User: An arginine projects from a helix on my target, an extracellular ribonuclease from the Terrabacteria group, and a 64-residue minibinder sits against it.

The target sequence is: MRVLATTVLVGLFASTVPQAPAAAAPPVNYYAAAQGKHGAALKDALHDIISTNVTVFKYPKVWDILKDTDRDPAKPGNVICIYSRKSIPWSQHGPDDTDWNREHVWAKSHGNFGIDPGAGTDVHHLRPSKVPINRERSNLDFDESDGPAKTEPRSGIDRDSWEPREEVKGDIARMIFYMAVRYEGGDGGPDLEPDNRTIIRSTEPRHGRISTLLTWNDADPPDASEMRRNDAIFEHWQHNRNPFIDHPEWVDDIYG

The starting binder is: MRDRDLDRTEDSEDFSVVKRQPDGSFEVVIFLRNKKTGESYQIGMLDVDNLDDAVRFLRQYFSQ

Modelled complex:
Amino acid sequence: MRVLATTVLVGLFASTVPQAPAAAAPPVNYYAAAQGKHGAALKDALHDIISTNVTVFKYPKVWDILKDTDRDPAKPGNVICIYSRKSIPWSQHGPDDTDWNREHVWAKSHGNFGIDPGAGTDVHHLRPSKVPINRERSNLDFDESDGPAKTEPRSGIDRDSWEPREEVKGDIARMIFYMAVRYEGGDGGPDLEPDNRTIIRSTEPRHGRISTLLTWNDADPPDASEMRRNDAIFEHWQHNRNPFIDHPEWVDDIYG
Amino acid sequence: MRDRDLDRTEDSEDFSVVKRQPDGSFEVVIFLRNKKTGESYQIGMLDVDNLDDAVRFLRQYFSQ
Repeated sequence: MRVLATTVLVGLFASTVPQAPAAAAPPVNYYAAAQGKHGAALKDALHDIISTNVTVFKYPKVWDILKDTDRDPAKPGNVICIYSRKSIPWSQHGPDDTDWNREHVWAKSHGNFGIDPGAGTDVHHLRPSKVPINRERSNLDFDESDGPAKTEPRSGIDRDSWEPREEVKGDIARMIFYMAVRYEGGDGGPDLEPDNRTIIRSTEPRHGRISTLLTWNDADPPDASEMRRNDAIFEHWQHNRNPFIDHPEWVDDIYG
Repeated sequence: MRDRDLDRTEDSEDFSVVKRQPDGSFEVVIFLRNKKTGESYQIGMLDVDNLDDAVRFLRQYFSQ
């Protein structure tokens, strides 16, 4: 095929452009029952959709899942930690200050749901975090803050609030709203609801602050890594999606 | 003890509760207590796979 030599030269120049990772889309019919719905009806439809055909894992399995869902695409043997954005070897998990562990973005104490299979093992809100950062955030609500956190100075802290760094504010918001839609008190699980306040010392199944989280979702839309994470959880693990990554505008429709 | 320095006063003290979880792992919770009022609240939490890891974490935490 003599024309191929000329085509190869054109093909070589085309291949020098870095290929952006293609985001997968949800199956065409995944959100069909939500179409045309708004507000509470949209929330109810999404609850049913994302609670159907879900594989639920035990807490020890979450270590392995996060090695897939939070893998550093530039360094496959590493995870990226949510608050620091540091790439760390995925084998380096444990109790030490140099290790990463499993951060519950919806704090476990806000509903006392523990680590039983369910809300405490749902990887749509579990992220790698460096041990000292996870400990400093503890169970604080999400809101604007008074100043830099000690363990991650690009994040902020005050007596009742954790303010993640700019790059992950949208991620945090969408994970909080996911948990509120997914867990409505059925099947012995928690009834999780966001709240437009921050609460020192609370164990109520509430997590603040709605107005701040709405602002963060609007200002920090889903990026390619967030979409890949959603796809990996769907295709490889739990087989449900975070609908607010696929449709960030639905956050305002339900909670706005 | 250095966690949550913003909340600490002269009346503050740290204590820990270690709880075995249903999967055989351990939850280590750090509380801050006001010695005069008796009020306490969580200031830190860590899930660890085994008791040796819980002890290693607590040794590190309370040595600071």

What surrounds that arginine?

Expert: The target's R135 has P95, D96 and D97 to one side, with R102, K108, I115, D146 and R159 elsewhere in the site. Every structure and outcome here is a model's prediction, plausible but untested by experiment. Each step swaps binder residues in the incumbent, the best design so far.

User: Rate F57N: does it help, hurt or change nothing?

Expert: It is predicted to help greatly. On the binder's second helix, F57 rests against the target's R135. N57 instead hydrogen-bonds to both R135 and the backbone of the target's P95. An amide can donate and accept hydrogen bonds, which probably suits this polar spot better than a phenyl ring. This variant becomes the incumbent.

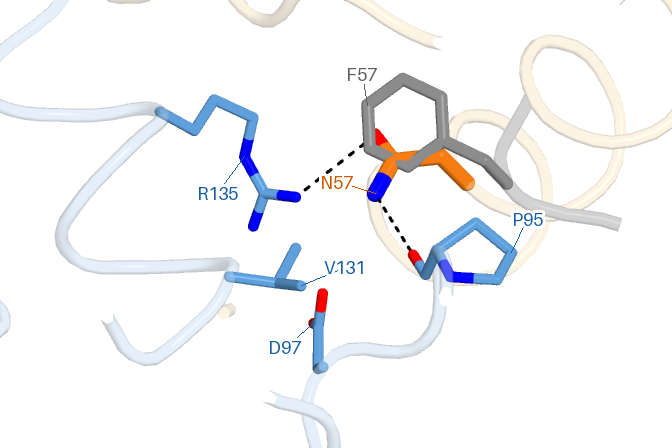
F57N near the target's P95 and R135, with the old side chain gray, the new one orange and target residues blue. These views use one predicted model apiece and draw its polar contacts as dashes; the description keeps to bonds found in a majority of the models.

User: Is G44Y/Q60R worth synthesizing for tighter binding?

Expert: No, it probably binds far worse. The model cannot place it reliably. The binder's G44, in the third strand, grazes the target's R135 and S138, while Q60, in the second helix, hydrogen-bonds to D96 and the D97 backbone. Tyrosine may crowd the strand, or arginine may disturb those bonds.

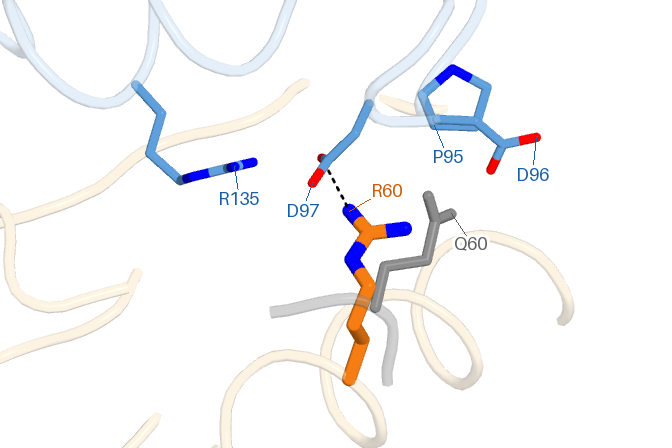
Q60R with the target's P95, D96, D97 and R135.

User: If D3T were built, would it beat the incumbent?

Expert: Probably not; they are predicted to be about even. D3, in the binder's first helix, has no stable contact, and threonine only brushes the target's D158 and R159. Little seems lost or gained, so D3 stays.

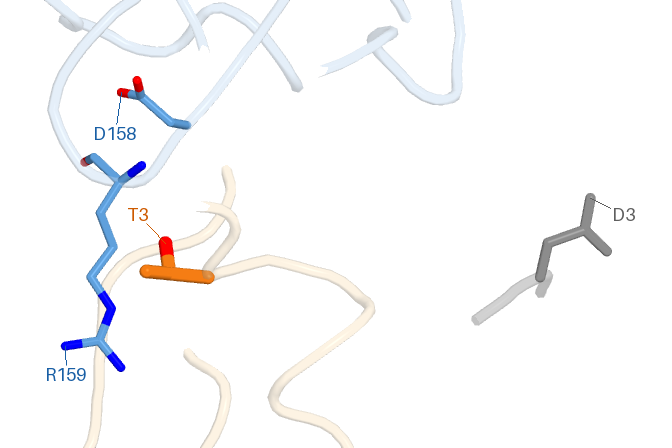
D3T beside the target's D158 and R159.

User: Is Y41W/Q60K an improvement or a regression?

Expert: A large predicted regression. On the binder's third strand, Y41 lies against the target's R159, whereas tryptophan meets R201. K60 trades glutamine's hydrogen bonds for a salt bridge to the target's D97. The binder shifts, losing hydrogen bonds to the target's I115 and N139. Either swap could be responsible, but a new salt bridge evidently guarantees nothing.

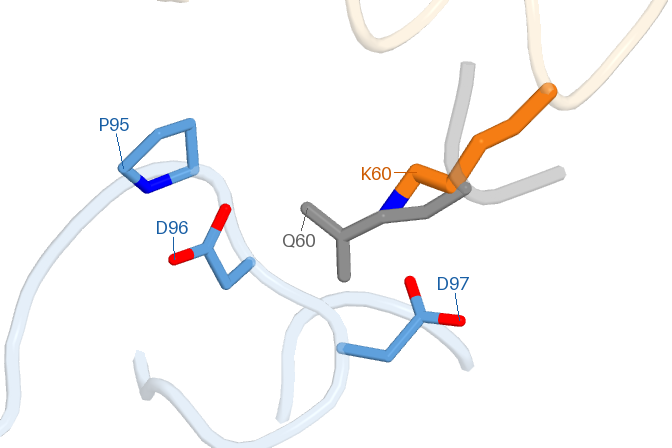
Q60K with the target's P95, D96 and D97.

User: Does R2N/D53N make the binder less effective?

Expert: Yes, far less in the prediction, which finds no dependable binding position. R2, at the binder's N-terminus, only skims the target's K150, while D53, in the second helix, rests on P95. Each swap removes a charge, but the contacts don't reveal why the pair costs so much.

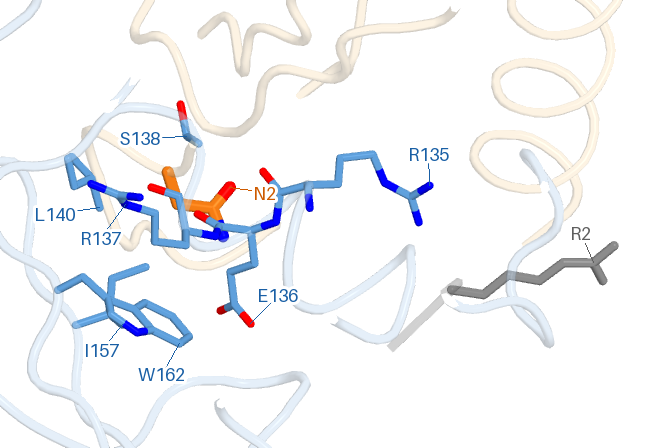
R2N overlaid on the incumbent's pose, with the target's E136, I157 and nearby residues.

User: What happens to binding with P22S?

Expert: Predicted binding decreases. The binder's loop residue P22 has no lasting contact, and serine adds a hydrogen bond to the target's D116. However, the binder's D23 and Q42 lose theirs to the I115 backbone and N139. Proline's rigidity may hold this loop in a useful shape.

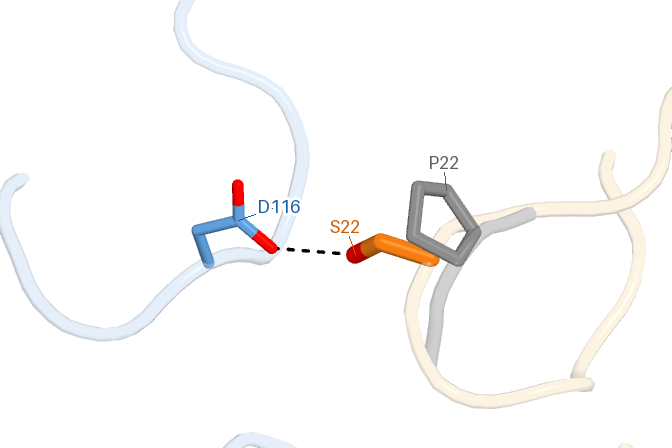
P22S beside the target's D116.

User: How does D49L rate?

Expert: It is predicted to hurt badly, leaving no credible docked arrangement. D49, in the loop after the binder's third strand, forms a salt bridge with the target's R102. Leucine cannot pair with that charge, and since the swap comes alone, the bridge looks important.

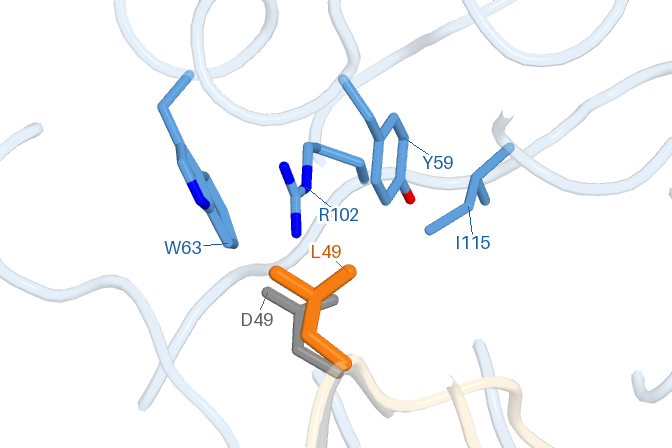
D49L overlaid on the incumbent's pose, with the target's Y59, W63, R102 and I115.

User: Would R2S/S40A be worth making?

Expert: Yes, likely so: predicted binding improves. Where the binder's R2 only skims the target's K150, the smaller serine settles against A149 and K150, perhaps helped by removing a positive charge near lysine. Position 40, in the third strand, has no stable contact either way. Neither swap is isolated, and both join the incumbent.

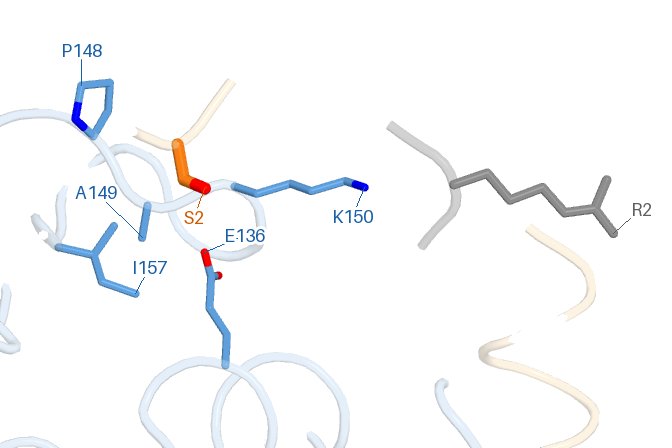
R2S with the target's P148, A149 and K150.

User: Would D7Q/N57Q outdo the incumbent?

Expert: Probably not; it is predicted to fall short. Q57 keeps asparagine's hydrogen bonds to the target's P95 backbone and R135. On the binder's first helix, however, Q7 gives up aspartate's salt bridge with the target's R159. That loss is the likelier cause, though the longer amide at 57 may contribute.

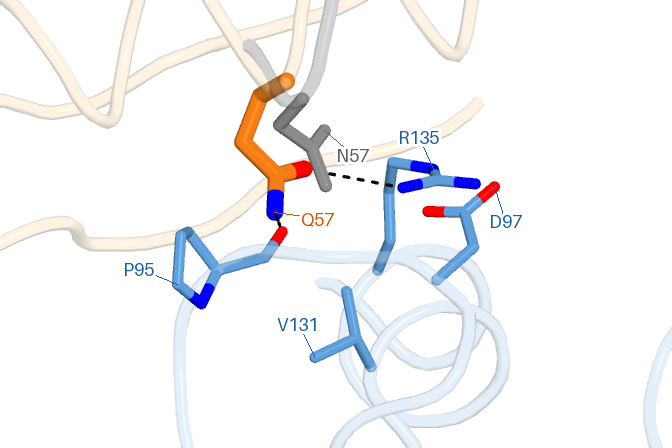
N57Q with the target's P95, D97, V131 and R135.

User: Is D3R/L6K a gain or a setback?

Expert: A predicted gain. In this incumbent, the binder's D3 sits near the target's D146, acid beside acid. R3 hydrogen-bonds to D146 through its backbone and lies along R159, despite their shared charge. The binder's R4 also gains contact with the target's D158 and R159. Position 6, in the same helix, stays clear of the target. Since threonine at 3 changed little earlier, removing the acid may not be the whole explanation. Both swaps carry forward, sharing the credit.

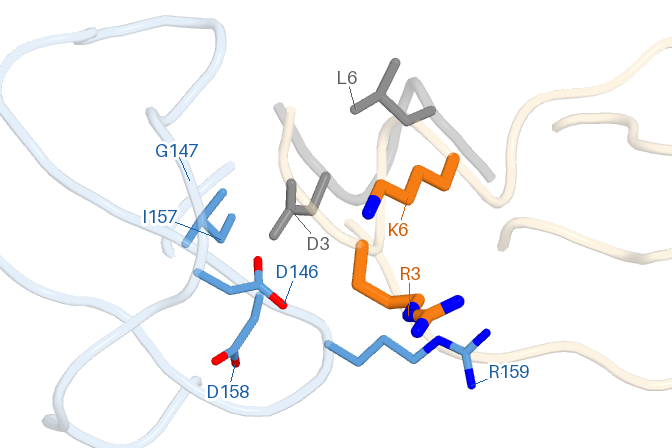
D3R and L6K with the target's D146, G147, I157, D158 and R159.

User: Does L46I weaken the binder?

Expert: No, it is predicted to be about as effective. On the binder's third strand, L46 nestles against the target's N134 and R135, and isoleucine against V131 and R135. Similar hydrophobic bulk apparently serves, although the binder's N57 loses its bond to the P95 backbone. L46 stays.

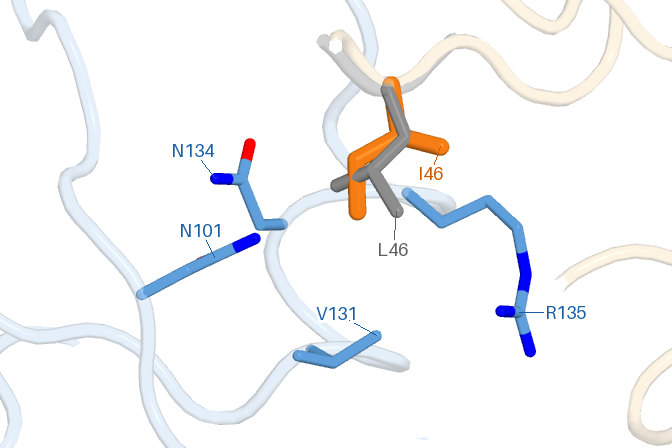
L46I with the target's N101, V131, N134 and R135.

User: What does S25R do to binding?

Expert: Predicted binding drops sharply. S25, in the binder's second strand, just reaches the target's I115. Arginine makes fuller contact with Y59 and I115 but brings positive charge close to R102. Repulsion may outweigh the added packing, and the binder's N-terminal residues also lose contacts with the target's D146, G147 and D158.

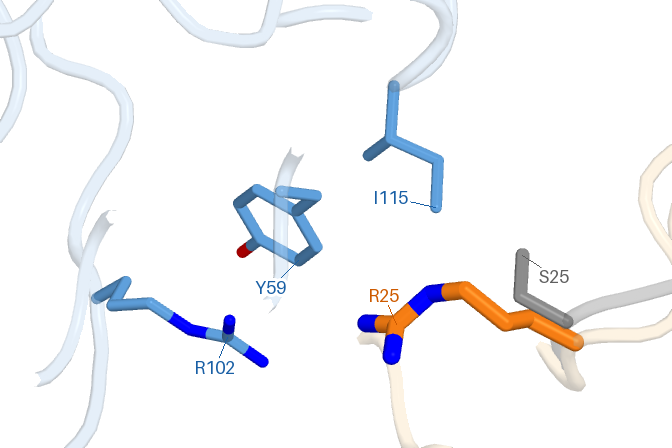
S25R with the target's Y59, R102 and I115.

User: What is the verdict on Y41W/D47K?

Expert: It is predicted to hurt severely, with no trustworthy placement. D47, in the binder's third strand, forms a salt bridge with the target's K108, so lysine would likely turn attraction into repulsion. Tryptophan also replaces the tyrosine that rests on R159. Y41W appears in both this loss and an earlier one, so charge reversal cannot take all the blame with certainty.

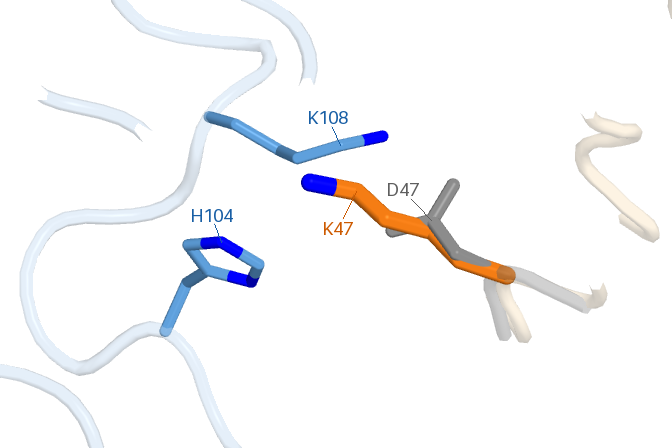
D47K overlaid on the incumbent's pose, with the target's H104 and K108.

User: Does M1Q/L46A merit synthesis?

Expert: No, it is expected to bind far worse. The binder's first residue grazes the target's D146 either way, but alanine at 46 loses leucine's contact with N134 and R135. Hydrogen bonds to the target's I115 and N139 go too. Given that isoleucine is tolerated, lost bulk at 46 is the main suspect.

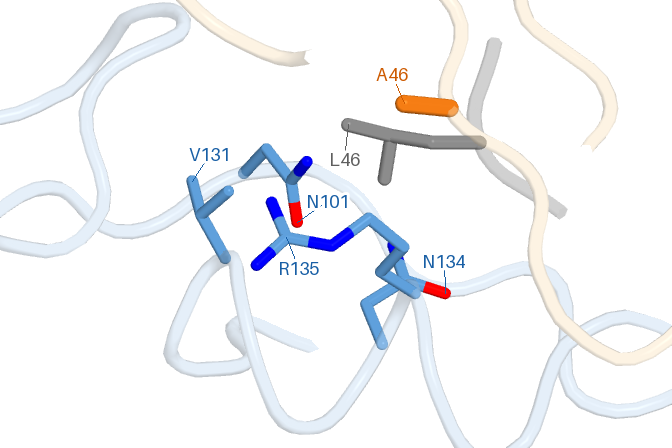
L46A with the target's N101, V131, N134 and R135.

User: If D47E were built, would it come out ahead?

Expert: Probably not; the prediction is roughly a tie. Glutamate preserves the salt bridge to the target's K108, though without aspartate's close packing. Charge seems to matter more than length here. The incumbent keeps D47.

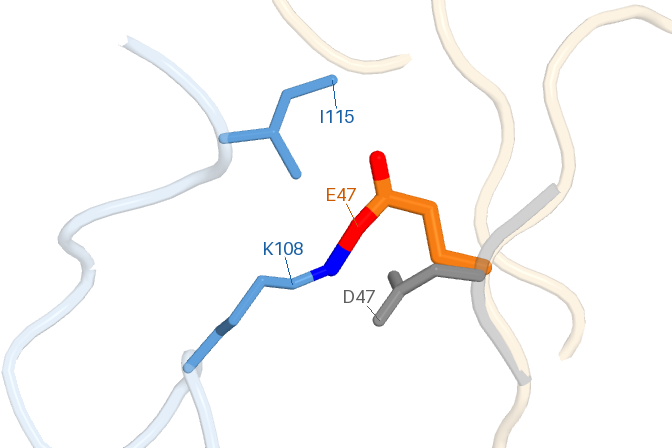
D47E with the target's K108 and I115.

User: Is M1N/Y61M better or worse than the incumbent?

Expert: Far worse, as modelled. N1 only brushes the target's D146 and G147, much as methionine brushes D146. On the binder's second helix, M61 still touches the target's R135, as Y61 does, so the contacts leave the loss unexplained. An aromatic ring may suit arginine's flat, charged end better, but Y61M is not tested alone.

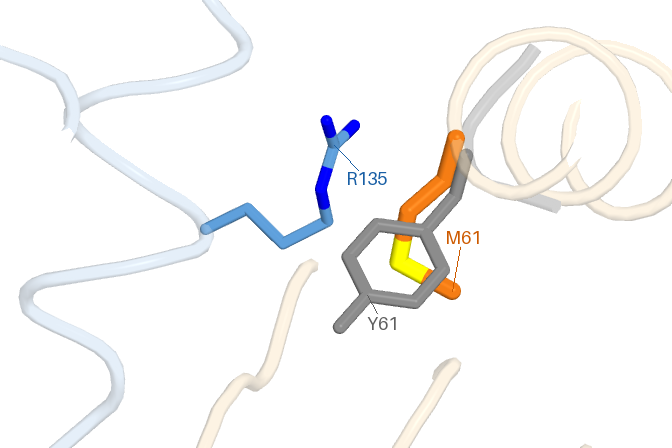
Y61M beside the target's R135.

User: Does M45N cost the binder anything?

Expert: No, it is predicted to be about equally effective. This third-strand position keeps its backbone-to-backbone hydrogen bond with the target's R135 and its contact with S138, losing only N139. A backbone bond needs no particular side chain, which may explain the tolerance. M45 stays.

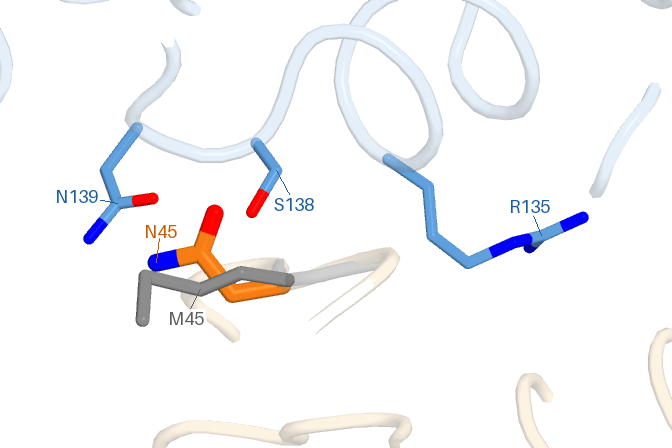
M45N with the target's R135, S138 and N139.

User: How does binding respond to R56Y?

Expert: Predicted binding falls steeply. R56, in the binder's second helix, forms a salt bridge with the target's D96. Tyrosine hydrogen-bonds to D96 and lies against it and P95, but is uncharged, and the binder's N-terminal contacts rearrange as well. The extra packing apparently cannot replace the charge pair.

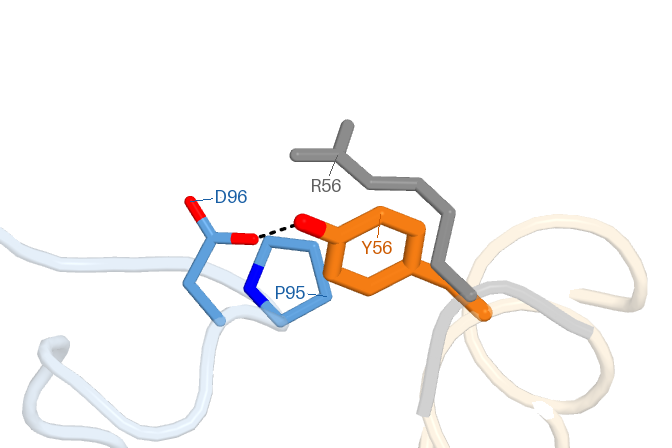
R56Y with the target's P95 and D96.

User: Which design comes out best overall?

Expert: The one carrying R2S/D3R/L6K/S40A/F57N, predicted to bind far better than the start, with a confidently modelled interface.

Its sequence is: MSRRDKDRTEDSEDFSVVKRQPDGSFEVVIFLRNKKTGEAYQIGMLDVDNLDDAVRNLRQYFSQ

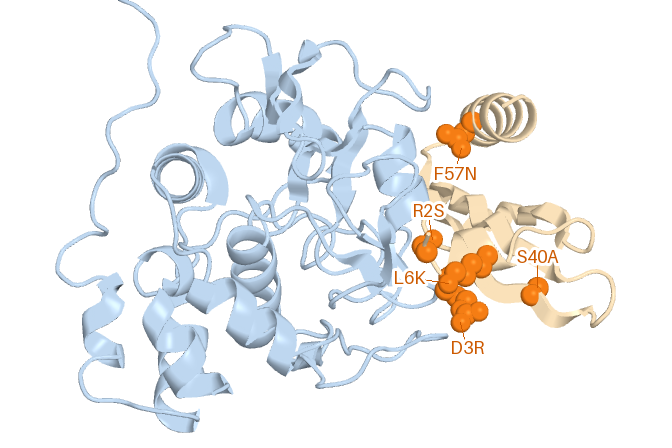
The final complex, with the target pale blue, the binder pale orange and side chains that differ from the start as orange spheres.

User: So what does this target want from a binder?

Expert: The predictions favor surrounding the target's R135 with a small amide at binder position 57, a bulky aliphatic side chain at 46, the backbone of 45 and probably an aromatic ring at 61.

Around that center, they favor matched charges: the binder's D49 with the target's R102, and R56 with D96. Paired swaps suggest the same for an acid at 47 facing K108 and D7 facing R159. They also favor serine at 2 and arginine at 3, though each arrives with a companion swap.

They disfavor removing those salt bridges, placing arginine at 25 near the target's R102, or replacing the binder's P22 with serine. With less certainty, they argue against shrinking L46, enlarging G44 or Y41, and changing D53 or Q60. A new contact is a poor trade when it disturbs those already holding the binder in place.